Nanobody variants against the regulatory protein AlpA

The surface this nanobody covers on AlpA, the prophage CP4-57 regulatory protein from Burkholderiaceae, has three parts: a methionine-rich N-terminal stretch, a loop containing two prolines, and a helix carrying several acidic side chains. All structures and outcomes here come from a structure prediction model, and none has been tested by experiment.

Target sequence: MSMKSMAIVRGGTKRPASAAEYIGVGMTKLWDLVKNDPDFPTPFKLGERTTLFYTTELDEYLASKANAQRKVA

Starting nanobody: EVQLVESGGGLVQPGGSLRLSCAASGFTVSHYLMHWVRQAPGKGLEWIGRIYSFGIIDYAPSLKSLVTISRDNSKNTLYLQMNSLRAEDTATYYCVRGGFSAENLARSHWGQGTTVTVSS

Numbering runs sequentially along each chain, without an antibody scheme. Mutations are always in the binder, and each variant is compared with its parent, the best design so far.

What does I57V in CDR2 do?

Prediction: Computed binding holds level. Isoleucine only grazes target R10, while valine makes a backbone hydrogen bond to it, with no evident benefit. The parent stays.

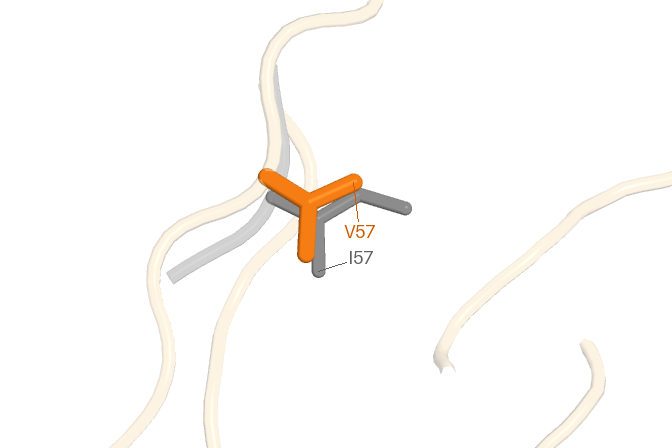
I57V has no target residue near enough to draw; close-ups show old side chains gray, new ones orange and target residues blue. Only one of the repeated predictions is pictured each time, with dashes for its possible hydrogen bonds; a bond that most other predictions lack is treated as absent in the text.

How does CDR1 respond to H31D with L33A?

Prediction: The variant is about equal by the score and is set aside. D31 keeps histidine's contacts with target S64 and N67 and adds a salt bridge to K71. A33, like leucine, touches target E60 and bonds to it through the backbone. Elsewhere, binder F100 loses target F40.

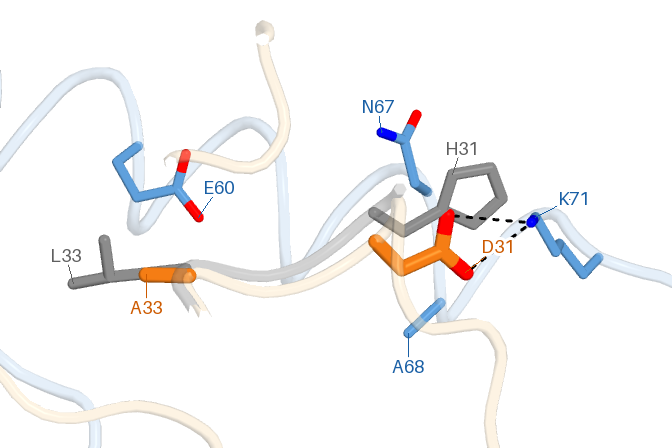
H31D and L33A with target E60, N67, A68 and K71.

What if CDR3 takes F100K?

Prediction: Computed binding goes down sharply. The phenylalanine lies against target D39, F40, P41, E57 and E60, spanning loop and helix, and the lysine variant cannot be placed reliably. Although the neighbors include acids, a positive charge apparently cannot replace the broad ring.

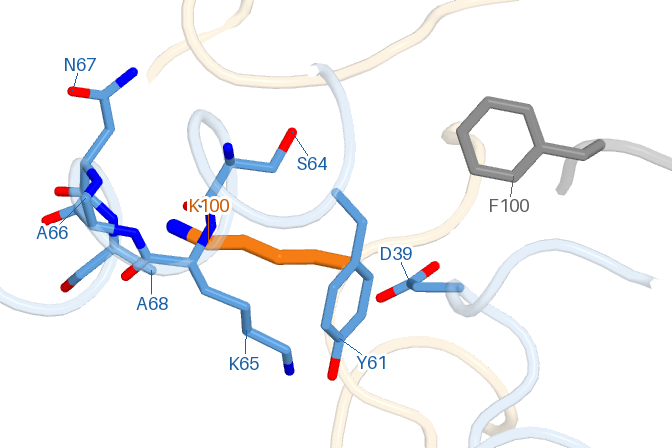
F100K laid onto the parent's pose, near target D39, Y61 and S64.

And A102M with N104F, in the same loop?

Prediction: This pair is inferior by the score, and its position on the target is uncertain. In the parent, A102 touches target M3, while N104 rests on P38 and hydrogen-bonds to T42 and the F40 backbone. Phenylalanine's side chain cannot make those bonds, though either mutation could be responsible.

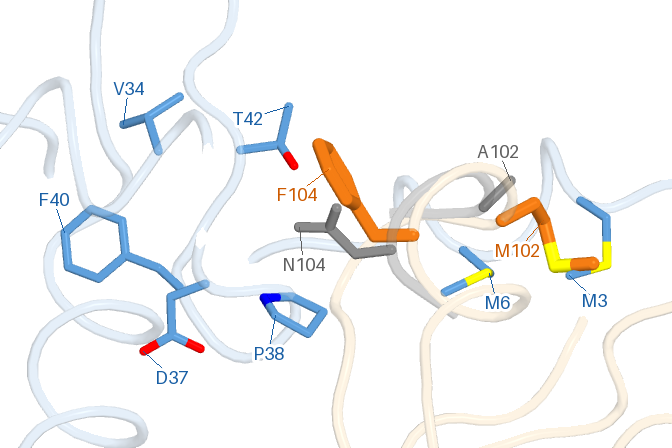
A102M and N104F laid onto the parent's pose, with target M3, M6, P38, F40 and T42.

What follows from F54K in CDR2 with G99S in CDR3?

Prediction: Computed binding goes down, and no dependable complex emerges. F54 had packed against target T56 and E60, whereas G99 only skimmed M6, P38 and D39. Losing either the ring's packing or glycine's flexibility might explain it.

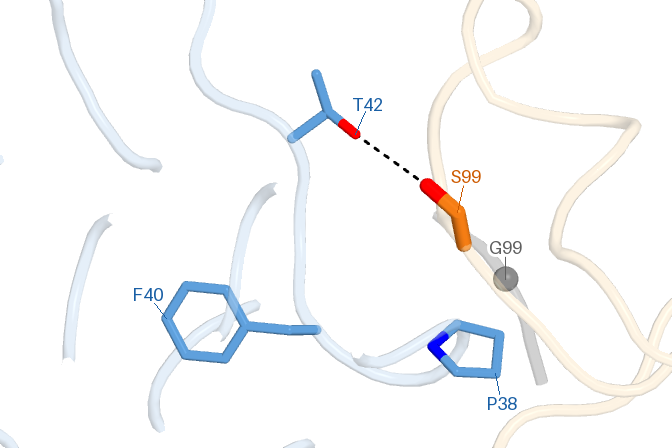
G99S with target P38, F40 and T42.

Does R107D, a charge reversal in CDR3, matter?

Prediction: It is far inferior by the score, with no settled placement. R107 makes only glancing contact with target K35 and P38, so the contacts do not explain a loss this large.

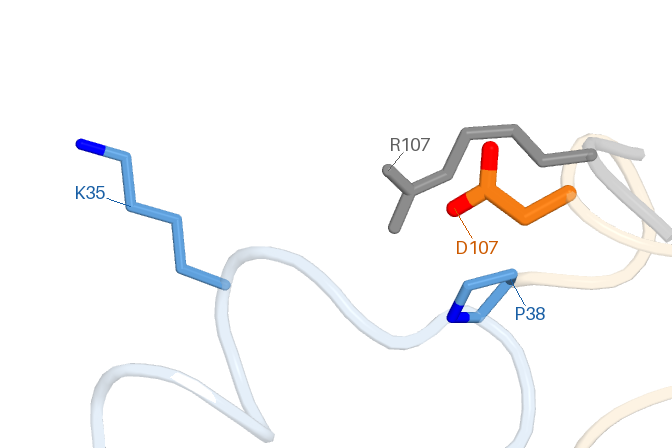
R107D laid onto the parent's pose, beside target K35 and P38.

What about H35I in CDR1 with R50M in CDR2?

Prediction: Computed binding goes down steeply, leaving the docking unclear. H35 scarcely reaches target M6, but R50 hydrogen-bonds to the backbone of target M6 and I8. Methionine cannot donate such bonds, a plausible cause that this pair does not isolate.

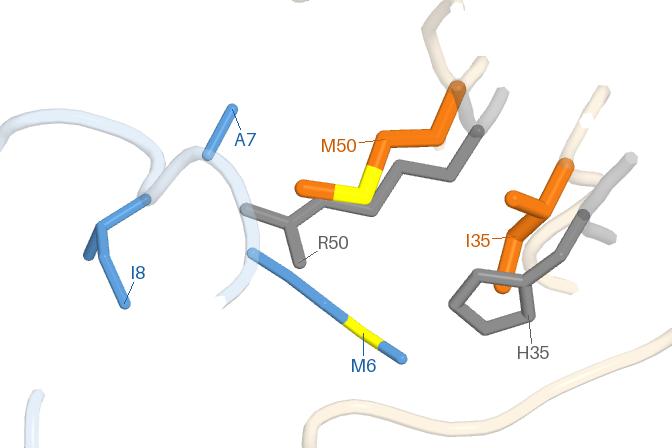
H35I and R50M with target M6, A7 and I8.

How does F100V fare?

Prediction: Valine is inferior by the score and yields no trustworthy pose. It costs less than lysine, perhaps because it remains nonpolar, but it is probably too short to span the target's loop and helix as phenylalanine does.

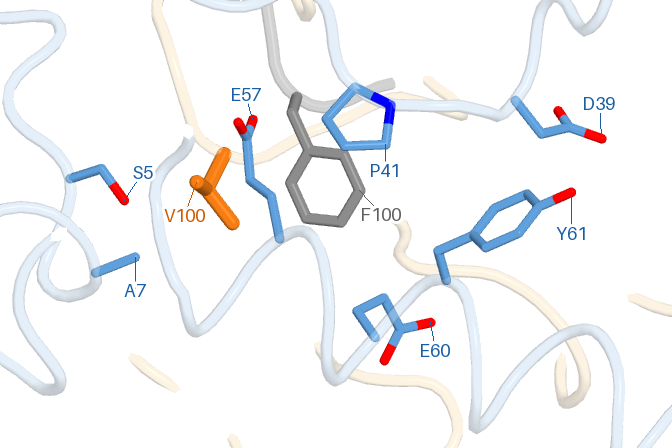
F100V with target D39, P41, E57 and E60.

What does H31D do alone?

Prediction: Computed binding is essentially unchanged, and the parent stays. The salt bridge to target K71 appears again, while binder I56 loses target R10. An added salt bridge need not bring a net gain.

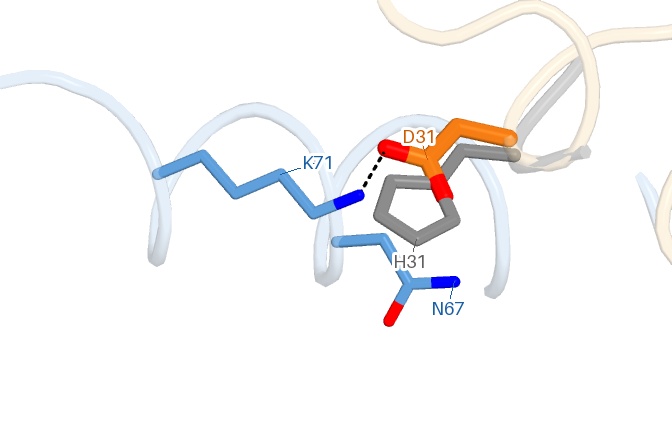
H31D with target N67 and K71.

What happens with F54L?

Prediction: Computed binding goes up greatly, and this variant becomes the parent. Where phenylalanine met target T56 and E60, leucine sits against D59, E60 and A63 and adds a backbone hydrogen bond to E60. The smaller, branched side chain seems to fit this helix better, even though binder L33 stops packing against target E60 and binder F100 loses F40.

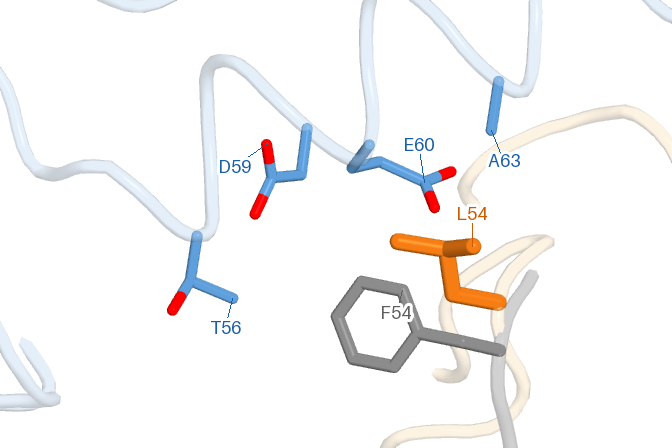
F54L with target T56, D59, E60 and A63.

Where does H31Y with A102P lead?

Prediction: The pair is superior by the score and joins L54 in the new parent. Y31 retains the contacts with target S64 and N67, P102 reaches target M6 as well as M3, and binder F100 gains packing against D39 and F40. Proline may steady CDR3 against the nonpolar methionines, but the credit cannot be divided between the mutations.

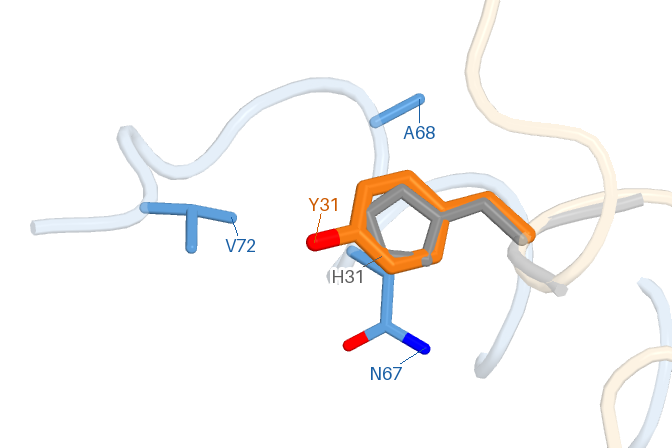
H31Y with target N67, A68 and V72.

Suppose CDR1 now takes Y31D and Y32K?

Prediction: Computed binding goes down a long way. D31 again pairs with target K71, and K32, like the tyrosine, only brushes D39, E60 and S64. Aspartate was tolerated earlier, which casts suspicion on K32, but losing Y31 may also count. The contacts do not settle it.

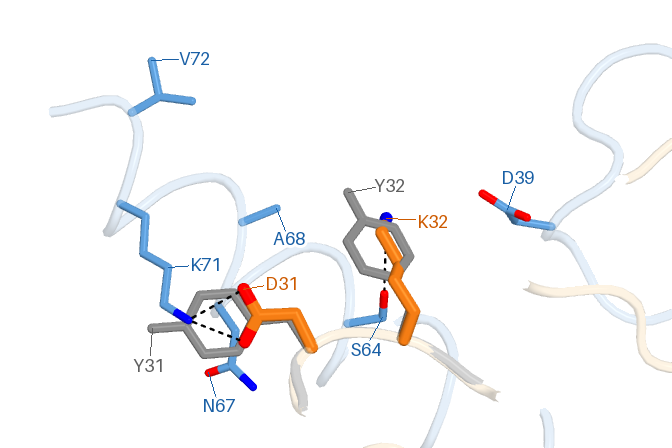
Y31D and Y32K with target D39, S64, N67 and K71.

How about Y52H in CDR2 with N104L in CDR3?

Prediction: By the score, this variant is much inferior. H52 still touches target E60, and L104 keeps target P38 but gives up the hydrogen bond to T42. Binder L33 also loses its bond to E60, L54 its packing there, and F100 its contact with D39, suggesting a loosening across the interface.

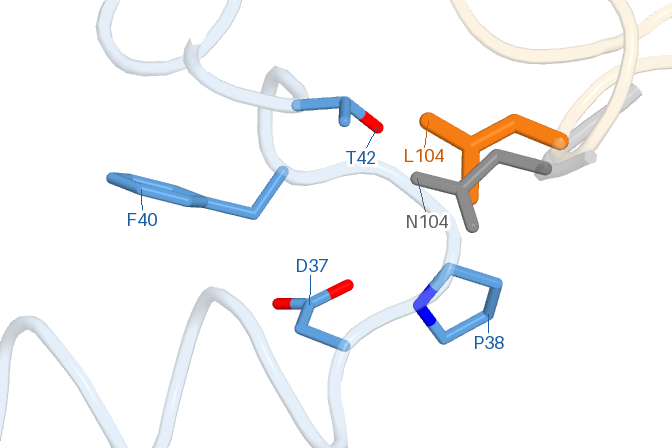
N104L with target D37, P38, F40 and T42.

What comes of L33I in CDR1 with S108G in CDR3?

Prediction: Computed binding goes down heavily, and the model finds no convincing arrangement. L33 had bonded through its backbone to target E60, while S108 had no lasting target contact. Isoleucine's branching near the backbone could disturb that bond, or glycine could loosen CDR3.

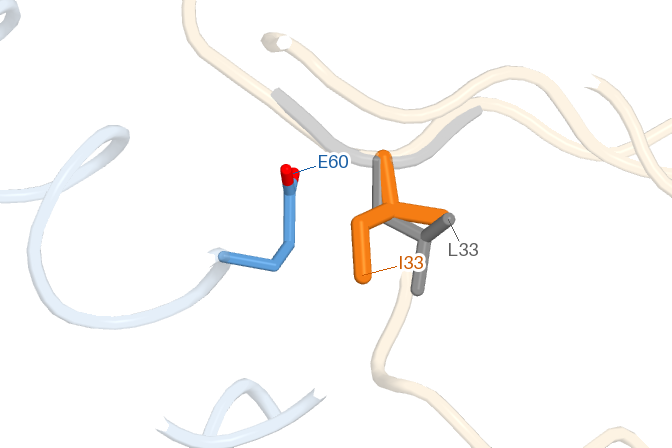
L33I laid onto the parent's pose, beside target E60.

What if CDR2 carries L54W and D58Y?

Prediction: The result is far inferior by the score, and its geometry is unresolved. L54 had fitted against the target helix, while D58 touched target I8 and formed a salt bridge with R10. Tryptophan may be too bulky and tyrosine lacks the charge, so both could contribute.

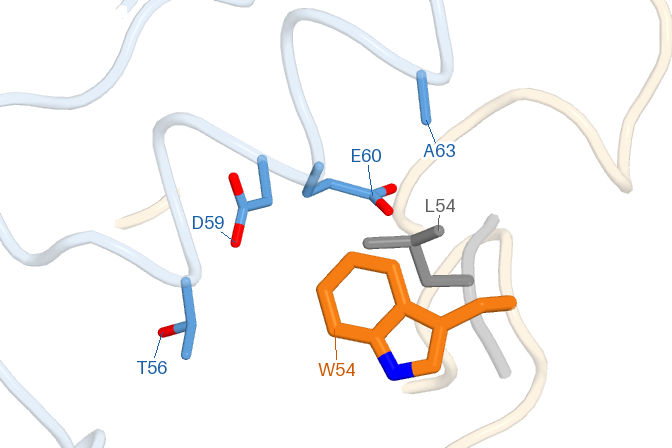
L54W with target T56, D59, E60 and A63.

What is the effect of N104V alone?

Prediction: Computed binding goes down. Asparagine lay against target P38 and hydrogen-bonded to T42, but valine hardly reaches either, and binder F100 loses target D39. Together with the phenylalanine and leucine variants, this suggests that the site prefers a polar side chain.

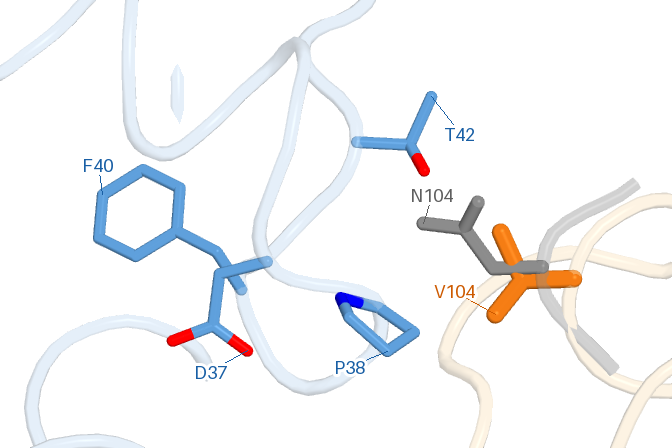
N104V with target D37, P38, F40 and T42.

And L33K, beside the acidic helix?

Prediction: Lysine is greatly inferior by the score. It forms a salt bridge with target E57, but the backbone bond to E60 disappears. Binder Y31 and Y32 gain contacts, while W47 loses target S5 and R50 loses its bond to M6. The new charge pair may pull the binder into a less favorable position.

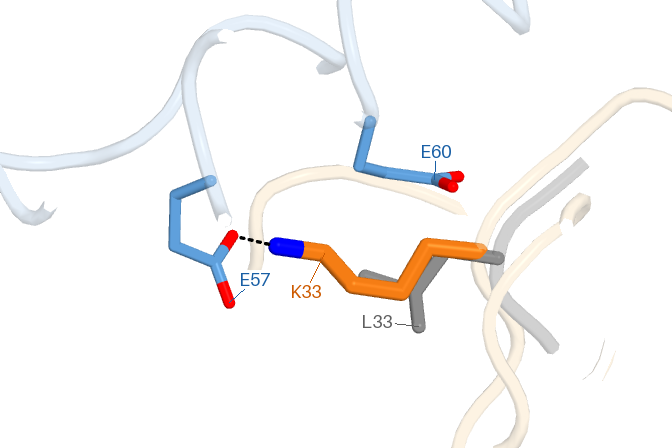
L33K with target E57 and E60.

The best design of the series carries H31Y, F54L and A102P. Its computed binding is far above that of the start, and its interface is predicted with moderate confidence.

Final sequence: EVQLVESGGGLVQPGGSLRLSCAASGFTVSYYLMHWVRQAPGKGLEWIGRIYSLGIIDYAPSLKSLVTISRDNSKNTLYLQMNSLRAEDTATYYCVRGGFSPENLARSHWGQGTTVTVSS

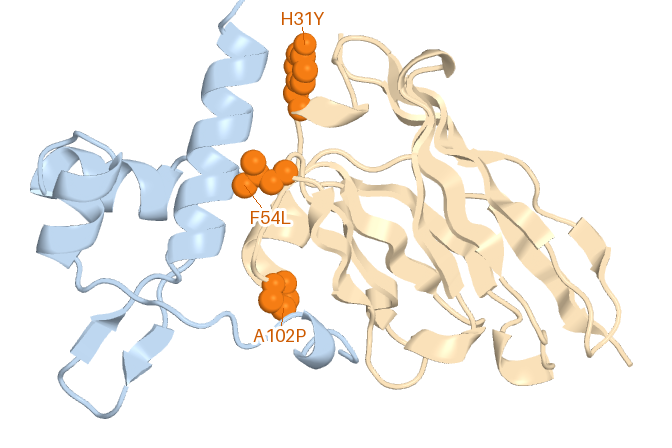
The final complex, with the target pale blue, the binder pale orange and the side chains changed from the start as orange spheres.

What, then, does AlpA want from a binder? At the helix, the predictions favor surrounding target E60 with backbone hydrogen bonds from binder L33, S53 and L54, a further bond from the S53 side chain, and packing from Y52. Leucine at 54 is the clearest single gain, and Y31 continues the contact along the helix to target S64 and N67.

At the target's loop, they favor an aromatic ring at binder position 100 and small polar side chains, S101 and N104, bonded to target T42. At the N-terminal stretch, nonpolar binder residues L45, W47, P102 and L105 cover target M3 and M6, while binder R50 bonds to the M6 backbone and D58 pairs with target R10.

The predictions argue against lysine at binder positions 33 or 100, valine at 100 or 104, and aspartate at 107. On this surface they favor close fit and preserved hydrogen bonds over added charge pairs.